# Designing a minibinder against a Bdellovibrio DUF3857 protein

The target is a DUF3857 domain-containing protein from an unclassified Bdellovibrio, possibly just one domain of it: MKSLFAALLVSLAFLGSAHASEWTHVLTTTLMTTSPDYKDILIHERGTYSEIRLQVMGHARIDRFDTISHVLWGKQVFGLDGEYQPEDVRTATLDKATKIRWVRIYASSLPEGMPIPVRIWMR

The starting design is a 70-residue minibinder: DFDLDELGLDDEEDFSGAVNAWSKIREEDDPERIRAILSQLSPKAREAVEAFLASPEGQEMLREFRAQRQ

Predicted structure:
Amino acid sequence: MKSLFAALLVSLAFLGSAHASEWTHVLTTTLMTTSPDYKDILIHERGTYSEIRLQVMGHARIDRFDTISHVLWGKQVFGLDGEYQPEDVRTATLDKATKIRWVRIYASSLPEGMPIPVRIWMR
Amino acid sequence: DFDLDELGLDDEEDFSGAVNAWSKIREEDDPERIRAILSQLSPKAREAVEAFLASPEGQEMLREFRAQRQ
């Protein structure tokens, strides 16, 4: 058997474990008071993800976080909503690994006139 | 079959318009109101929503949402 096939099988097993376990920084953006109270952001890093990590770099309330995969409707992610203090981080697990292309973030209690940076990782 | 990436929705305004239009259309029974919603979209956003509505994925989602409303 060629070592390529053995390396492929081991790599596939490790890709399922290691790459799914390693966080990809997919996005840094800002939240501001807006009308409507959400922001749509394209995720440039192509991938199939099962976990999302959100860090908010200021005071904000995240009211809802939706992912939009290969279809035109958002699916709510539970576990990322709530009140954030600066640099707070929360992690959520999806029902199944999903191809994610867009996120929609609903936020409130944002400081007037101040953009609040947020950072998103996925795996 | 249906894949949002293949439709080339790279602009945030077109994407938001398409997603918002779908949200309205899935709750709408009147074909004239659906047509009005589609007429407000950019050509690219409209093409994406019409492609989704015609797709098996879109039809399945429509059935699920309408069943929940009963």

The site consists mostly of target strand residues, including Tyr38, Asp40, Leu42, Ile68, Leu72, Trp73, Trp102 and Arg104, along with the loop residues Arg46, His70 and Val71. The binder meets it with its N-terminal loop and helices 1, 3 and 4.

All structures and binding outcomes here come from a prediction model, and none is measured in the laboratory. Each variant edits the running best and is compared with it.

## 1. What does tyrosine do at binder position 19?

Val19 to Tyr, in helix 1, raises predicted affinity sharply. Valine only grazes the target's Ile68, Leu72 and Arg104, whereas tyrosine rests against all of them and reaches Gly74. The larger ring probably fills space that valine leaves open. This variant becomes the running best.

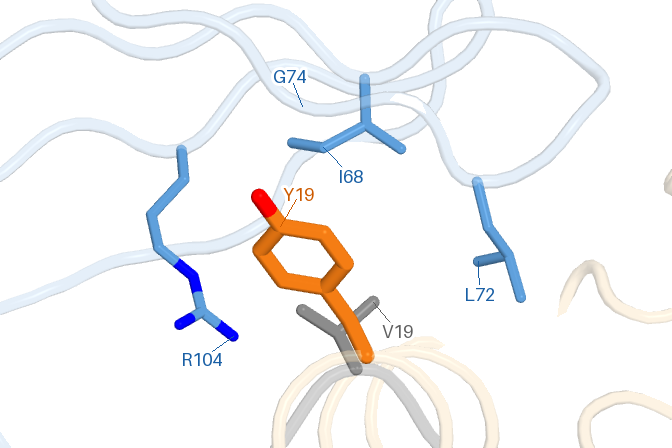
Val19 to Tyr, with the old side chain in gray, the new one in orange, and target Ile68, Leu72, Gly74 and Arg104 in blue. The close-ups each come from a single predicted structure, whose polar contacts are dashed; the text counts only contacts that most of the models share.

## 2. How does glutamine compare with methionine at position 61?

With Met61 to Gln, predicted binding is improved. Both side chains lie against the target's Trp73 from helix 4, so the contacts do not explain the gain. A polar amide may suit a partly exposed position beside the indole. The edit is carried forward.

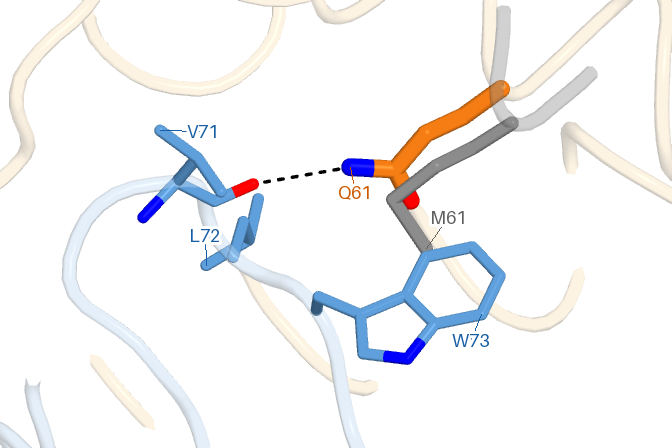
Met61 to Gln, with target Val71, Leu72 and Trp73.

## 3. What happens with serine at position 19?

Predicted affinity falls steeply with Tyr19 to Ser. Serine hydrogen-bonds to the target's Arg104 and Leu72 backbone, but the ring's packing disappears, and binder Asn20 loses its own bond to Arg104. The new polar contacts seem a poor exchange for covering this largely nonpolar patch. Tyr19 stays.

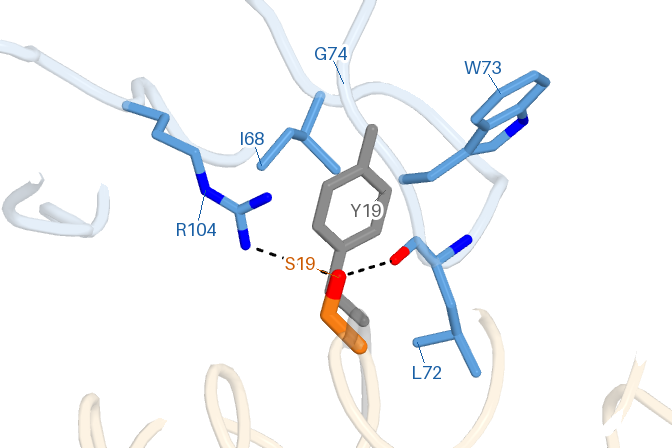
Tyr19 to Ser, with target Ile68, Leu72, Trp73, Gly74 and Arg104.

## 4. What does serine do at position 10?

Asp10 to Ser is expected to reduce affinity. Either residue sits in the binder's loop, only brushing the target's Leu42 and Trp102. The contacts offer no explanation, and the edit is dropped.

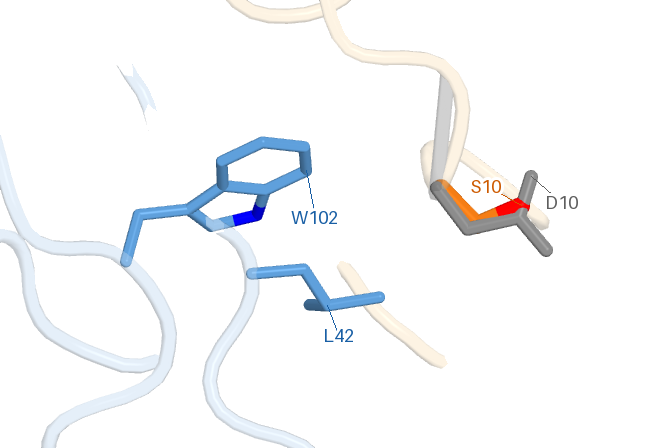
Asp10 to Ser, with target Leu42 and Trp102.

## 5. What follows from valine at position 48?

Ala48 to Val is expected to enhance affinity. Neither side chain keeps a steady contact with the target from this spot in helix 3, although binder Glu60 now meets the target's Trp73. The effect may be indirect, with the added bulk adjusting how the helices fit together. Val48 joins Tyr19 and Gln61 in the running best.

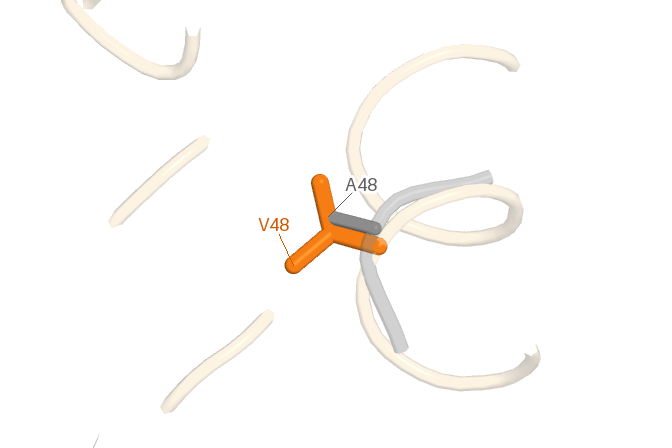
Ala48 to Val, with no target residue near enough to be drawn.

## 6. How does glutamine fare at position 15?

Phe15 to Gln greatly reduces predicted binding. From helix 1, phenylalanine spans the target's Asp40, Ile68 and Trp102, while glutamine keeps only Trp102. Binder Glu12 also leaves Asp40. A flexible polar chain probably cannot replace a flat hydrophobic ring here, and Phe15 is kept.

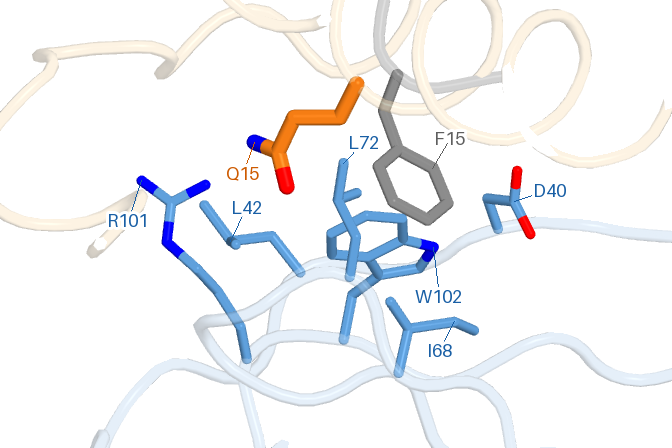
Phe15 to Gln, with target residues including Asp40, Ile68 and Trp102.

## 7. What about alanine at position 10?

Asp10 to Ala leaves predicted binding essentially unchanged, and the edit is not adopted. Alanine skims the target's Leu42 and Trp102 just as aspartate does. Since it also removes the negative charge, charge loss alone is unlikely to explain the serine result.

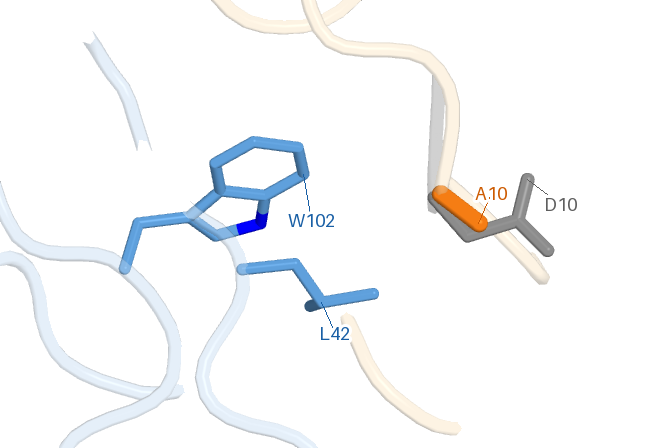
Asp10 to Ala, with target Leu42 and Trp102.

## 8. What does isoleucine do at position 64?

Predicted affinity holds about level with Glu64 to Ile, in helix 4. Glutamate has only a glancing contact with the target's Trp73, and isoleucine has no steady contact at all. Binder Glu60 also leaves Trp73, suggesting that its contact matters little. The running best keeps Glu64.

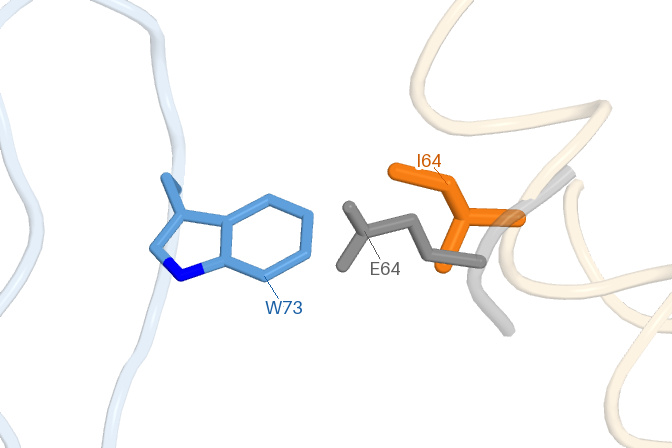
Glu64 to Ile, with target Trp73.

## 9. How does tyrosine compare with phenylalanine at position 2?

Phe2 to Tyr lowers predicted affinity. In the binder's loop, phenylalanine lies across the target's Val71 and Leu72, but tyrosine retains only Val71. Binder Asp5 also stops packing against Arg46. The hydroxyl may shift the ring away from a nonpolar surface that offers it no partner. Phe2 remains.

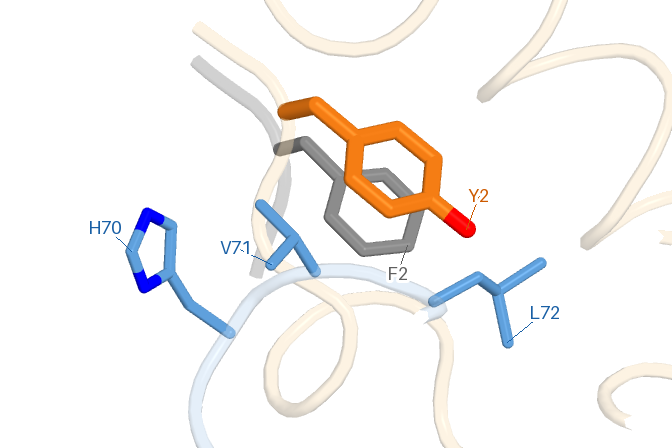
Phe2 to Tyr, with target His70, Val71 and Leu72.

## 10. What happens with histidine at position 20?

Asn20 to His brings a large fall in predicted affinity. Asparagine, in helix 1, hydrogen-bonds to the target's Tyr38 and Arg104, whereas histidine makes no lasting contact. Binder Tyr19 also loses touch with Gly74. The imidazole probably cannot put its polar atoms where the compact amide does, and the edit is rejected.

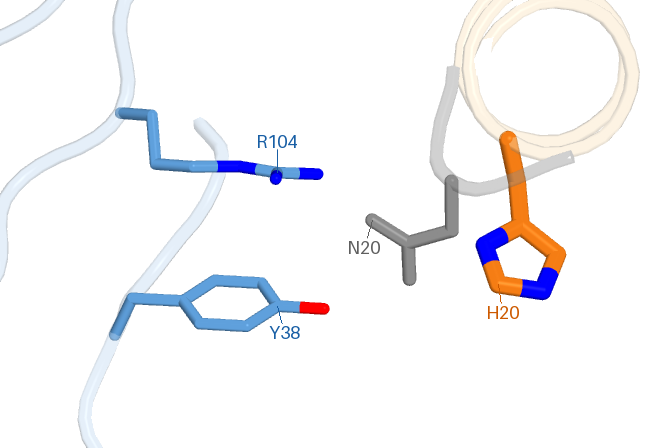
Asn20 to His, with target Tyr38 and Arg104.

## 11. How does leucine fare at position 15?

With Phe15 to Leu, predicted binding is much reduced. Leucine keeps the target's Trp102 and picks up Leu42, but gives up Asp40 and Ile68. New polar links from the binder's loop to Lys99 and Arg101 do not make up for it. Hydrophobicity alone appears insufficient, so Phe15 stays.

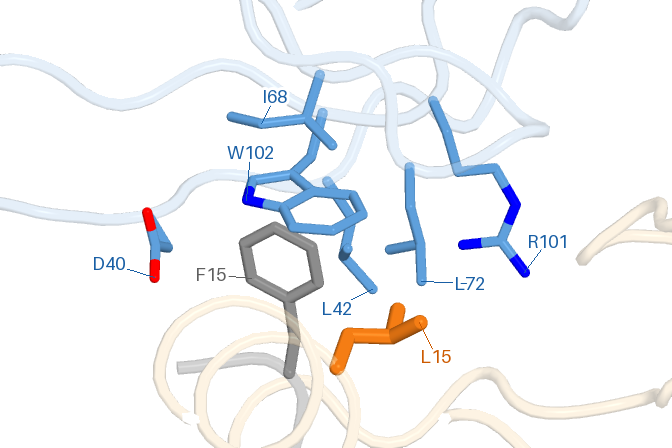
Phe15 to Leu, with target residues including Asp40, Leu42, Ile68 and Trp102.

## 12. What does tryptophan do at position 52?

Predicted affinity falls with Phe52 to Trp, in helix 3. The indole adds the target's Val71 to the existing Leu72 contact, but binder Leu4 loses Leu72 and binder Tyr19 loses Ile68. The bigger ring may displace its neighbors. The variant is set aside.

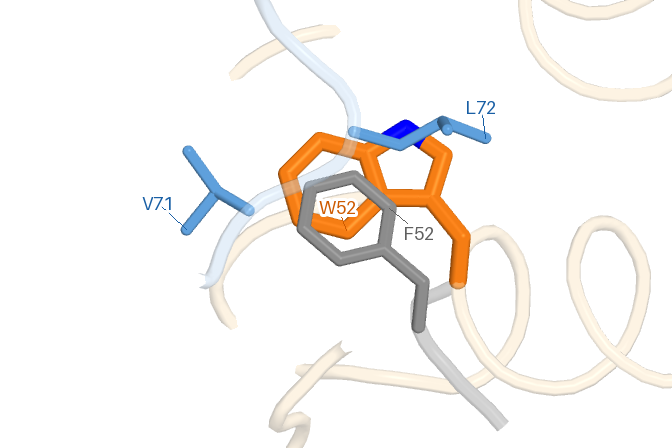
Phe52 to Trp, with target Val71 and Leu72.

## 13. What about tyrosine at position 15?

Phe15 to Tyr is expected to reduce affinity substantially, and is not kept. The ring still meets the target's Asp40 and Trp102, and it gains both packing and a backbone hydrogen bond with Leu42. Like glutamine and leucine, however, it loses Ile68, and binder Glu12 leaves Asp40. This suggests that the site depends on phenylalanine's exact fit.

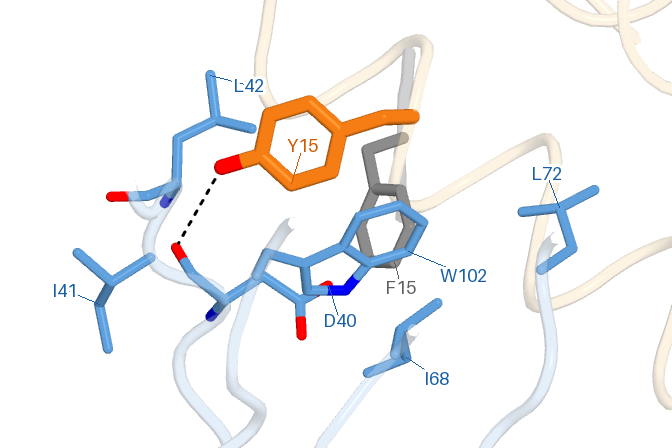
Phe15 to Tyr, with target residues including Asp40, Leu42, Ile68 and Trp102.

## 14. What follows from alanine at position 3?

Predicted binding is reduced by Asp3 to Ala. Both loop residues make only faint contact with the target's His70, so the contacts leave the result unexplained. Aspartate forms a salt bridge with the target's Lys99 in the starting design, which hints that its charge may help. Asp3 is retained.

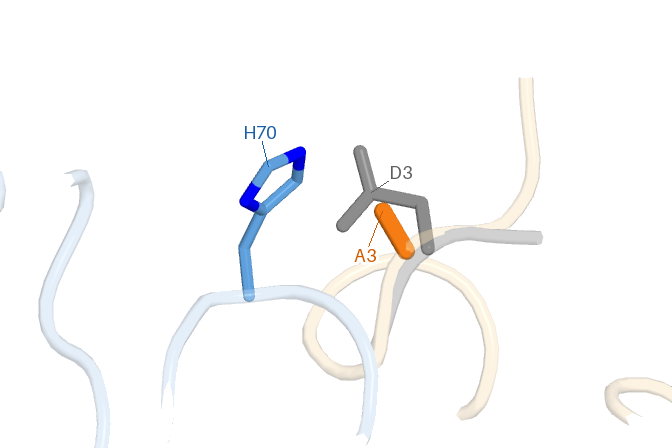
Asp3 to Ala, with target His70.

## 15. How does tryptophan fare at position 12?

Glu12 to Trp causes a steep drop in predicted affinity. This helix 1 residue trades the target's Asp40 for Leu42. Meanwhile, binder Phe15 loses Ile68, and binder Asp5 stops packing against Arg46 and Arg101. The bulky indole seems to unsettle the surrounding interface, and Glu12 stays.

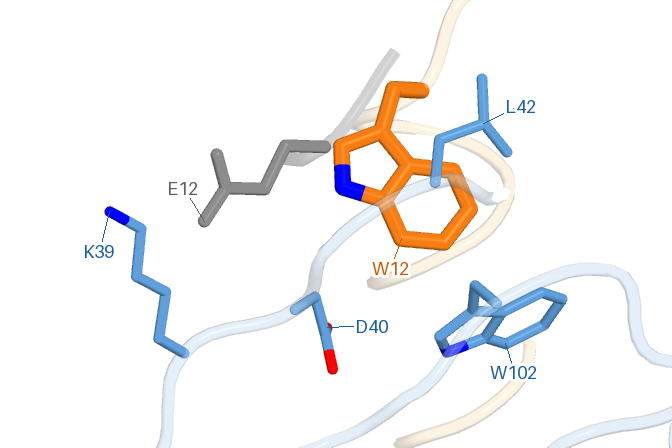
Glu12 to Trp, with target Lys39, Asp40, Leu42 and Trp102.

## 16. What does leucine do at position 19?

Tyr19 to Leu lowers predicted affinity, though less than serine does. Leucine covers the target's Ile68, Leu72 and Arg104 but misses Gly74, and binder Leu4 loses its packing and backbone hydrogen bond with His70. Together with valine and serine, this suggests that the position rewards nonpolar bulk with a long reach. Tyrosine is kept.

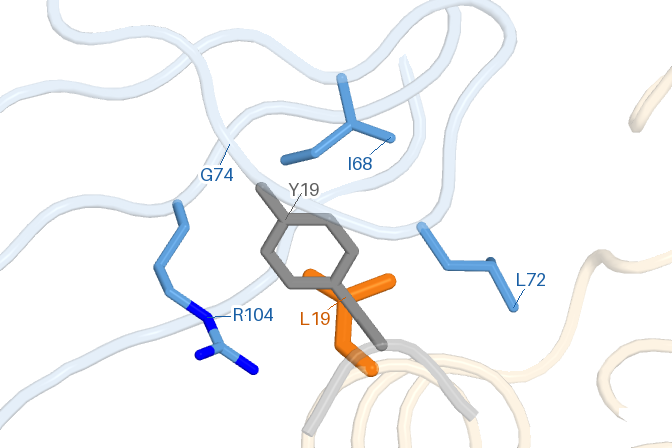
Tyr19 to Leu, with target Ile68, Leu72, Gly74 and Arg104.

## 17. How does phenylalanine compare with leucine at position 4?

Predicted affinity falls sharply with Leu4 to Phe. The loop residue keeps its backbone hydrogen bond to the target's His70 and its packing with His70 and Leu72, while adding Ser69, Arg101 and Trp102. Binder Phe2, however, loses Leu72. The ring may crowd the loop, though the contacts do not clearly account for so large a loss. Leu4 remains.

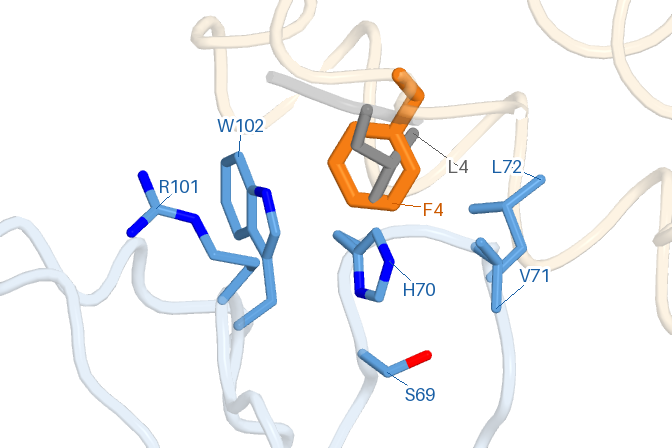
Leu4 to Phe, with target residues including Ser69, His70, Leu72, Arg101 and Trp102.

## 18. What happens with serine at position 11?

Asp11 to Ser makes no appreciable difference to predicted binding. Both loop residues lie at the fringe of the target's Trp102, so this side chain probably contributes little. The running best is unchanged.

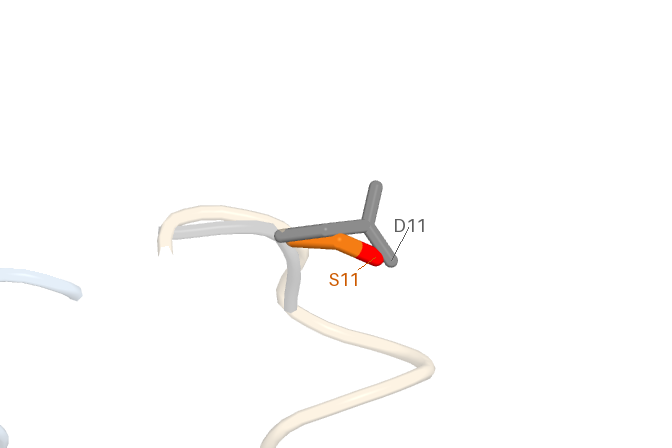
Asp11 to Ser, with no target residue near enough to be drawn.

## Which design comes out best?

The best design is variant 5, which combines Val19 to Tyr, Met61 to Gln and Ala48 to Val. Its predicted binding is greatly improved over the start, and its interface is modelled with confidence.

Its sequence is: DFDLDELGLDDEEDFSGAYNAWSKIREEDDPERIRAILSQLSPKAREVVEAFLASPEGQEQLREFRAQRQ

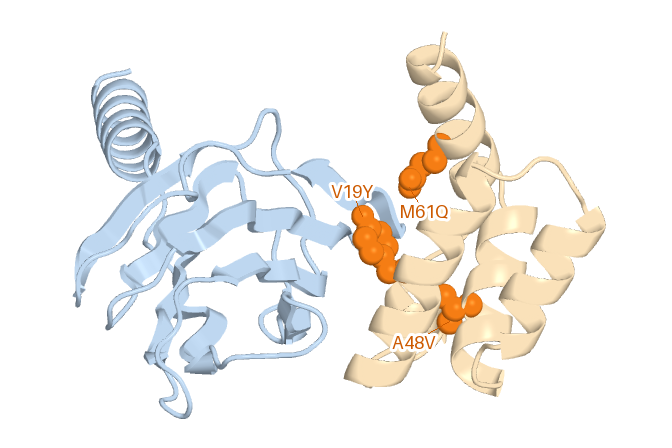
The final complex, with the target in pale blue, the binder in pale orange, and side chains that differ from the start as orange spheres.

## What does this target want from a binder?

The predictions favor an interface centered on helix 1. Binder Phe15 fits against the target's Asp40, Ile68 and Trp102, and the long aromatic side chain of Tyr19 covers Ile68, Leu72, Gly74 and Arg104. Beside them, the small amide of Asn20 bonds to Tyr38 and Arg104. Binder Glu12 rests against Asp40, as does the hydrogen bond from the untested Ser16.

Around the target's His70, Val71 and Leu72, the predictions favor the binder's nonpolar Phe2, Leu4 and Phe52 at their present sizes, with Leu4 bonded to His70 through the backbone. They also favor keeping Asp3, while the untested Asp5 supplies salt bridges to the target's Arg46 and Arg101. Glutamine is preferred to methionine at binder position 61, next to the target's Trp73, and valine to alanine at position 48, away from direct contact.

The predictions argue against bulkier rings at binder positions 2, 4, 12 and 52, shorter side chains at 19, histidine at 20, and even close substitutes for Phe15. Positions 10, 11 and 64 look more tolerant, apart from serine at 10. Overall, they favor filling open space while preserving the neighboring contacts, since several variants that gain new contacts still lose predicted affinity.